The target is a bacterial CENP-V/GFA domain-containing protein. Its binding site spans several strands and the loops beside them, and the binder is a 117-residue nanobody.

Target sequence: MSESSIHGGCLCGAVTFEVEPPFKLMAHCHCSRCRKGTGTGHATNLAVDAGQLRWLSGEEAITRYELPTAKSFGKWFCSHCGCPVPRLRRGGKIMIVPAGSLDTAPPMSPTDHIFWGSRAPWGCASGGLPTHDEYPASW

Starting nanobody: DVQLVESGGGVVQPGGSLRLSCVASGYTFSTVNHGWYRQAPGKEREKVAHISKLGVTLYADSAKGRFTISRDESKNTVYLQMNSLRPEDTAAYYCRALDTRASKEYWGQGTLVTVSS

Co-folded model of the target and the binder:
Amino acid sequence: MSESSIHGGCLCGAVTFEVEPPFKLMAHCHCSRCRKGTGTGHATNLAVDAGQLRWLSGEEAITRYELPTAKSFGKWFCSHCGCPVPRLRRGGKIMIVPAGSLDTAPPMSPTDHIFWGSRAPWGCASGGLPTHDEYPASW
Amino acid sequence: DVQLVESGGGVVQPGGSLRLSCVASGYTFSTVNHGWYRQAPGKEREKVAHISKLGVTLYADSAKGRFTISRDESKNTVYLQMNSLRPEDTAAYYCRALDTRASKEYWGQGTLVTVSS
């Protein structure tokens, strides 16, 4: 009982959600799709089981784009304000939560940089974290 | 302490109208999302309407065209205007506040709406 659910939402508040513990996986992704999808040097995401995420409002206001040429990449966003919201990976088991969409800090920090070779040359990245060409083997 | 106090419920004939009010206190009204839910006897609580902190409104299919959610920040009040009421709208109506920055969800005590001839 020491961990609590945390809330998040889009900028305009139409789409809101809750993520239940546990919080096990948080990483910086430098792949070109994440850079395009965020407009920044990298995405920072949590990965949780799909059952840990509950929509509190506005699930019907989510626009879902799935990149046809990718194994599992999409952009789910609020149709009113365009903000990224949690998306379900292909396979239906894992929800990817944009860390910036959380309104309360998760009780963890990012542990890894993934797809490091695709990083923006102008990007600023936290030092001291392991870097990986793709995913850590231990995932 | 957060409080949400609903009022405006009552008994009305089919085709009639009611305006529900929800007066909020204990939080900064303009930074919180609000909604109306209802629960009929023997049924699960269901969404009726949502109004976001920036004024975006969303409605359940059963409410579209008949109900209007609105708010008045100067009075810390959320409204539900219910028109063209039907017997199936009979339920307890609950005000909901979603303060995602505090990771809190608050509910009022409810106000009863009965639509019958």

All structures and binding effects here are computed, not measured at the bench. Numbering is sequential along each chain, not by an antibody scheme.

Initially, the binder's CDR2 covers the target loop from Cys12 to Ala14, while CDR3 reaches target His7, Thr16, Leu56, Asp103 and Thr104. Framework Lys47 forms a salt bridge with target Glu60. Each trial modifies the parent sequence, meaning the best design so far.

## Trial 1: L58A, R101I, K104T

The predicted effect of L58A, R101I and K104T on affinity is severely detrimental. In the parent, binder Leu58 rests against target Ala14, and binder Arg101 lies on target Asp103 while its backbone hydrogen-bonds to target Thr104. Binder Lys104 only grazes target His7. The variant cannot be placed reliably, and no single substitution can be blamed.

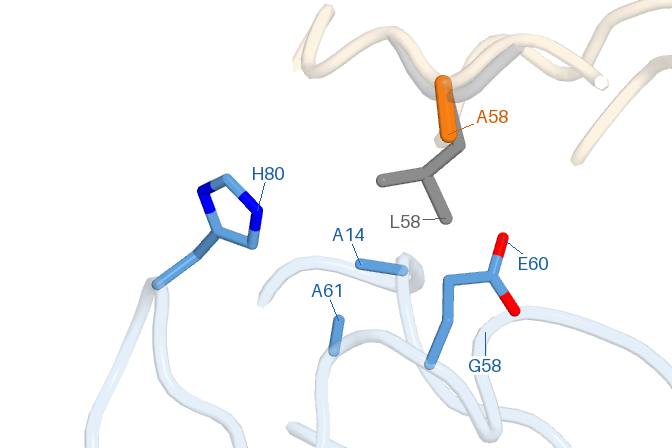
L58A overlaid on the parent pose near target Ala14 and His80, with the old side chain gray, the new one orange and target residues blue. Each close-up shows one of several predicted models, with close polar atoms joined by dashes; the description keeps to bonds found in a majority of the models.

## Trial 2: L54I, L58G, L98I

If L54I, L58G and L98I are introduced, binding is expected to weaken greatly. These binder leucines contact target Cys12, Ala14 and Leu56, respectively, and without them no convincing complex emerges. Glycine removes a side chain altogether, making L58G my first suspect, though the isoleucines could contribute.

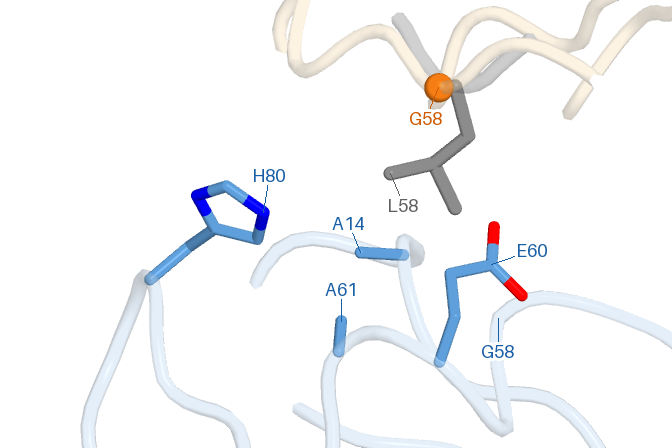
L58G near target Ala14, Glu60 and His80.

## Trial 3: R96K

With R96K, predicted affinity falls. Arg96 in CDR3 packs against target Leu56 and hydrogen-bonds to its backbone, whereas lysine hardly reaches that residue. The salt bridge from binder Lys47 to target Glu60 also disappears. Since the charge is conserved, arginine's reach and flat guanidinium group are probably what count.

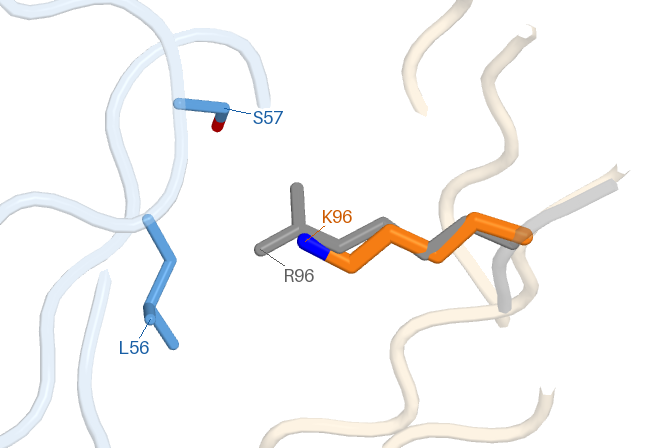
R96K beside target Leu56 and Ser57.

## Trial 4: N33R

N33R leaves the modelled hold on the target much looser than the parent's. Asn33 in CDR1 sits against target Gly13, and the arginine variant finds no dependable pose. Glycine lets a partner come very close to the backbone, so there may be no room for a long, charged side chain.

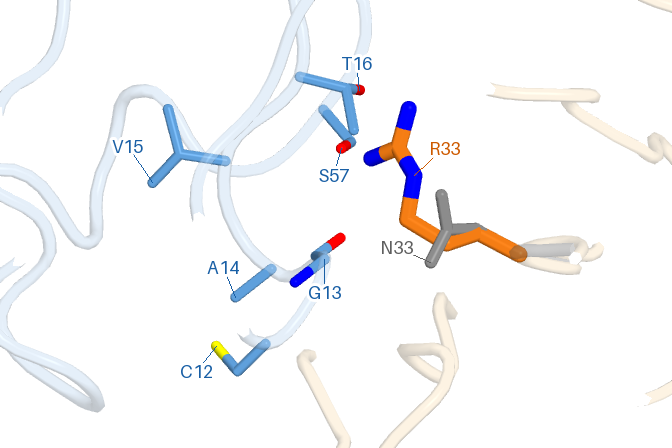
N33R overlaid on the parent pose near target Gly13, Ala14 and Thr16.

## Trial 5: L58R

For L58R, predicted affinity is badly compromised. The nonpolar contact between binder Leu58 and target Ala14 gives way to a complex too uncertain to interpret. An alanine methyl group would offer little compensation for stripping water from a charge.

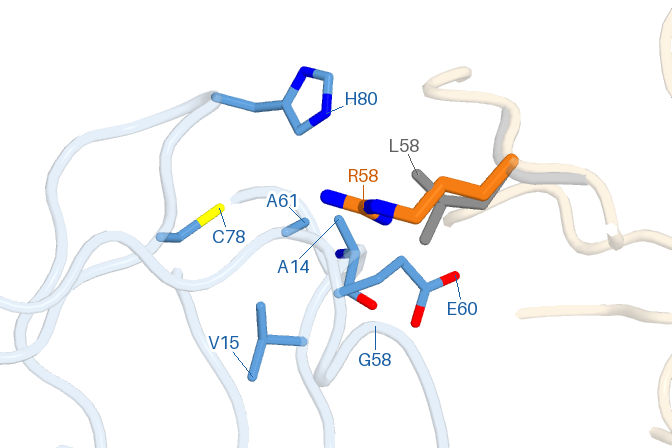
L58R overlaid on the parent pose near target Ala14, Glu60 and His80.

## Trial 6: H50Y

Essentially no effect on affinity is expected from H50Y. Like the histidine, Tyr50 in CDR2 hydrogen-bonds to the backbone of target Gly13 and touches target Ser57. It adds a hydrogen bond to that serine and packing against target Ala14, but binder Leu58 loses its own contact with the alanine. Gain and loss plausibly cancel, and the parent sequence stays.

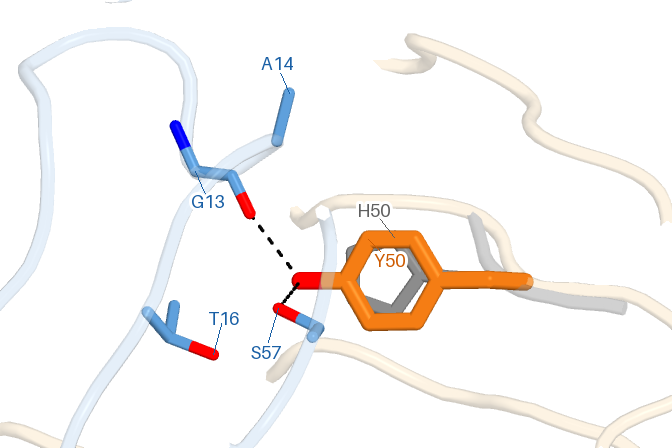
H50Y among target Gly13, Ala14 and Ser57.

## Trial 7: R101K

If R101K is introduced, binding is predicted to stay about the same. Lysine at this CDR3 position gives up the packing against target Asp103 but keeps the backbone hydrogen bond to target Thr104. That suggests the arginine's packing contributes little, though the substitution is not adopted.

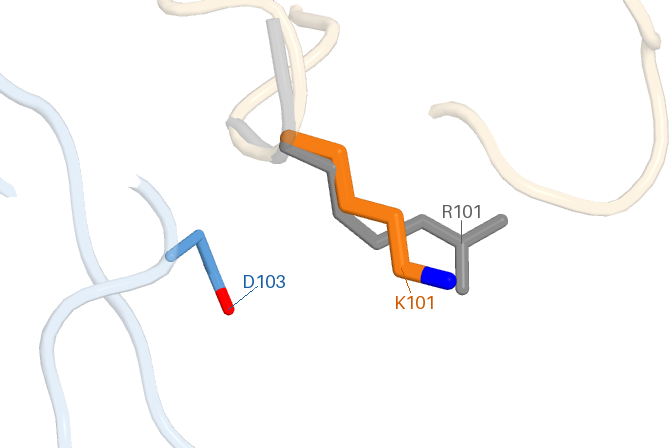
R101K next to target Asp103.

## Trial 8: L58E

With L58E, computed affinity falls steeply. Binder Leu58 again surrenders its contact with target Ala14, and no reliable pose results. Repulsion from target Glu60 is conceivable, but arginine fares badly too. A need for leucine's nonpolar bulk fits both results, as well as the variants containing alanine or glycine here.

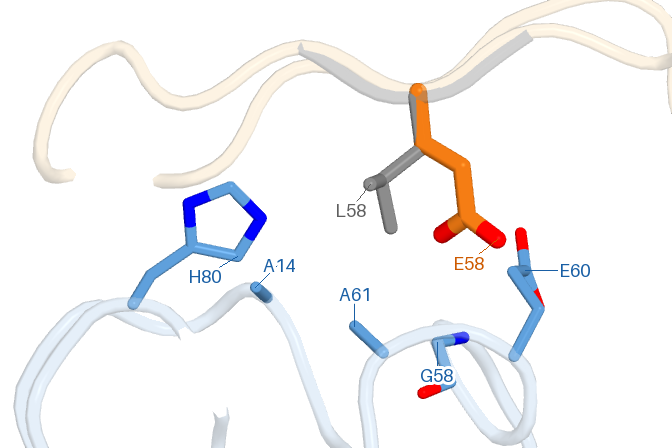
L58E overlaid on the parent pose near target Ala14 and Glu60.

## Trial 9: H50F, D99T, K104Y

H50F, D99T and K104Y leave the predicted grip far looser. Binder Asp99 and Lys104 only brush target His7, while binder His50 hydrogen-bonds to the backbone of target Gly13. Phenylalanine cannot make that bond, which the tolerated tyrosine preserves. This is a tempting explanation, but with three substitutions and no trustworthy pose it remains a guess.

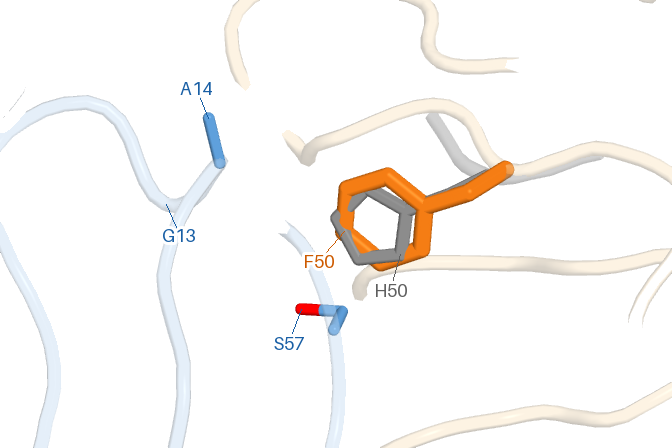
H50F near target Gly13, Ala14 and Ser57.

## Trial 10: N33Y, T100M, K104M

For N33Y, T100M and K104M, modelled affinity is heavily compromised. In the parent, binder Thr100 contacts target His7, Thr16 and Asp103, hydrogen-bonding to the last, and methionine lacks its hydroxyl. Tyrosine at binder position 33 may crowd target Gly13, as proposed for arginine, while binder Lys104 has little contact to lose. The variant's placement is uncertain, and these causes cannot be separated.

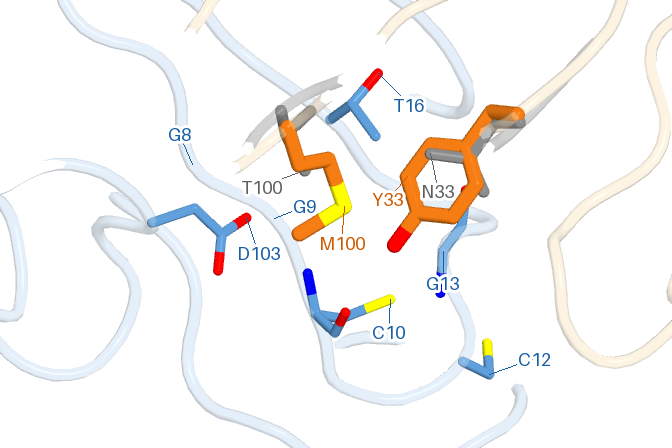
T100M and N33Y overlaid on the parent pose near target Gly13, Thr16 and Asp103.

## Trial 11: S52L, A102T, E105D

The computed effect of S52L, A102T and E105D on affinity is strongly detrimental. Ser52 in CDR2 tucks against target Gly13 and hydrogen-bonds to the backbone of target Cys12. Binder Ala102 and Glu105 merely skim target Thr104 and His7, respectively. There is no credible new pose to inspect, but I suspect leucine is too large for the serine's niche.

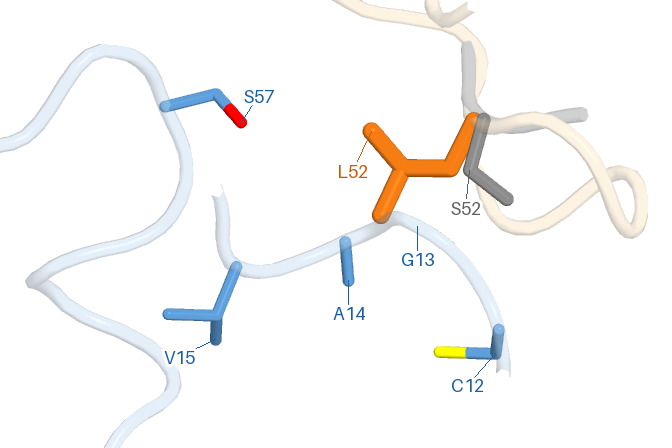
S52L overlaid on the parent pose beside target Cys12 and Gly13.

## Trial 12: S52A, L54R, L98V

If S52A, L54R and L98V are introduced, expected binding hardly changes. Binder Ala52 still fits against target Gly13 but loses the hydrogen bond to target Cys12. The binder's new Arg54 may compensate, lying along target Leu11 and Cys12 and making a backbone-to-backbone hydrogen bond with the cysteine. Binder Val98 retains the contact with target Leu56. Small size may therefore matter more than the hydroxyl at position 52. The starting design remains the parent sequence.

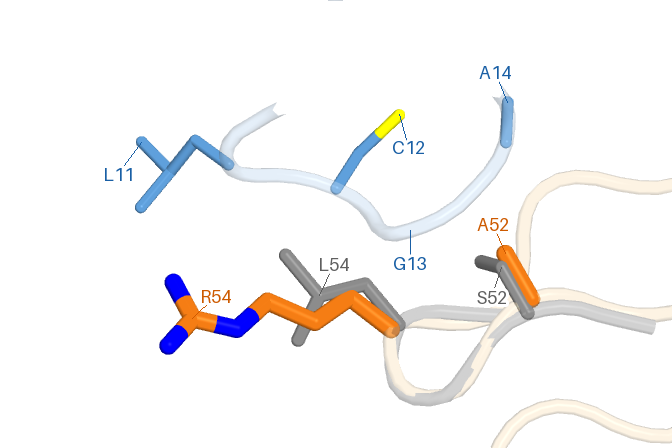
S52A and L54R beside target Leu11, Cys12 and Gly13.

## Trial 13: E105Y

With E105Y, predicted affinity rises. Where Glu105 in CDR3 scarcely meets target His7, tyrosine packs against it and hydrogen-bonds to target Arg54. Binder Ser103 also gains contact with target Ile6. A ring tipped with a hydroxyl seems well suited to these strands, supplying both a broad surface and a polar partner. E105Y enters the parent sequence.

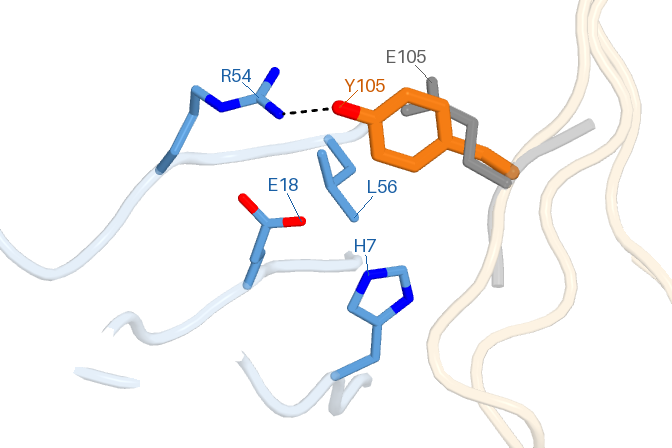
E105Y among target His7, Glu18, Arg54 and Leu56.

## Trial 14: K53Y, D99E, K104V

K53Y, D99E and K104V leave the modelled hold tighter than that of the new parent. Lys53 in CDR2 only grazes target Leu11 and Cys12, but tyrosine hydrogen-bonds to that leucine's backbone and lies against target Gly13. Binder Glu99 and Val104 stay peripheral, near target Asp103 and His7, respectively.

Elsewhere, framework Tyr37 gains a hydrogen bond to the backbone of target Leu56, while binder Thr100 loses its packing against target His7 and Thr16 and its bond to target Asp103. The contacts point toward Tyr53, although this trial alone cannot assign credit. All three substitutions are carried forward.

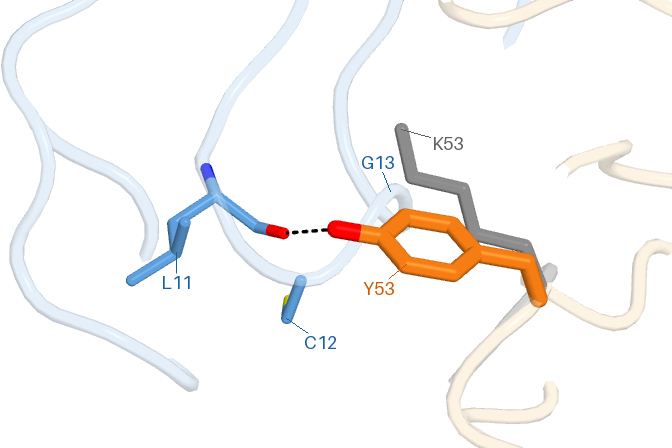
K53Y beside target Leu11, Cys12 and Gly13.

## Trial 15: Y53K

For the reversion Y53K, predicted affinity is severely compromised. The hydrogen bond to target Leu11 and the packing against target Gly13 vanish, leaving lysine in glancing contact with the loop. Because binder Glu99 and Val104 remain, this isolates Tyr53 as a major contributor in this background. The parent keeps its tyrosine.

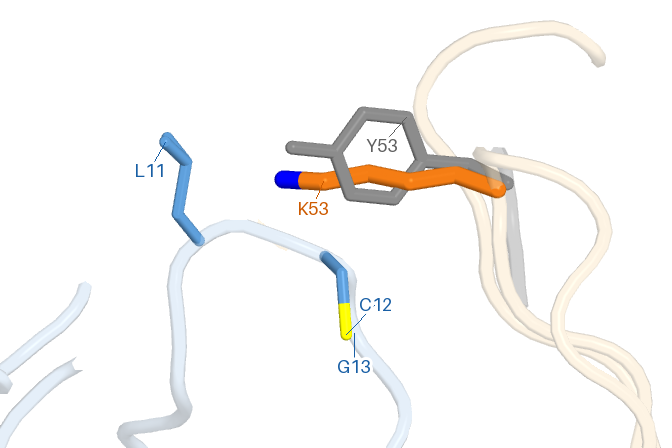
Y53K beside target Leu11, Cys12 and Gly13.

## What the predictions favor

The best design carries K53Y, D99E, K104V and E105Y. Its interface is confidently modelled, and it is predicted to bind far better than the starting nanobody.

Final sequence: DVQLVESGGGVVQPGGSLRLSCVASGYTFSTVNHGWYRQAPGKEREKVAHISYLGVTLYADSAKGRFTISRDESKNTVYLQMNSLRPEDTAAYYCRALETRASVYYWGQGTLVTVSS

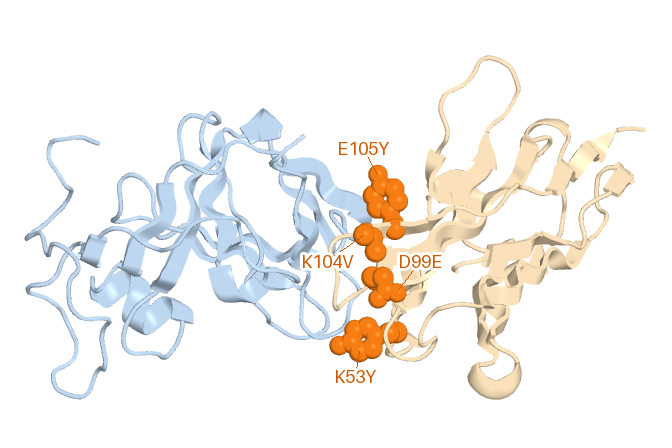
The final complex, with the target pale blue, the binder pale orange and side chains that differ from the start as orange spheres.

The predictions favor tyrosines at binder positions 53 and 105, where they replace barely engaged charged residues with packing and a hydrogen bond. One meets target Leu11 and Gly13, and the other target His7, Arg54 and Leu56. They also favor keeping binder Leu58 against target Ala14 and binder Arg96 at the backbone of target Leu56. Near target Gly13, the binder appears to need compact residues at 33 and 52 and a hydrogen-bonding ring, histidine or tyrosine, at 50. Binder Lys47, Val56 and Ser103 also line the interface but are untested, while position 101 accepts arginine or lysine.

The binder changes to avoid are a charge of either sign at 58, lysine at 53 or 96, and arginine at 33. Less certainly, since the evidence comes from combined substitutions, the predictions also disfavor shrinking residue 58, phenylalanine at 50, tyrosine at 33 and bulk at 52.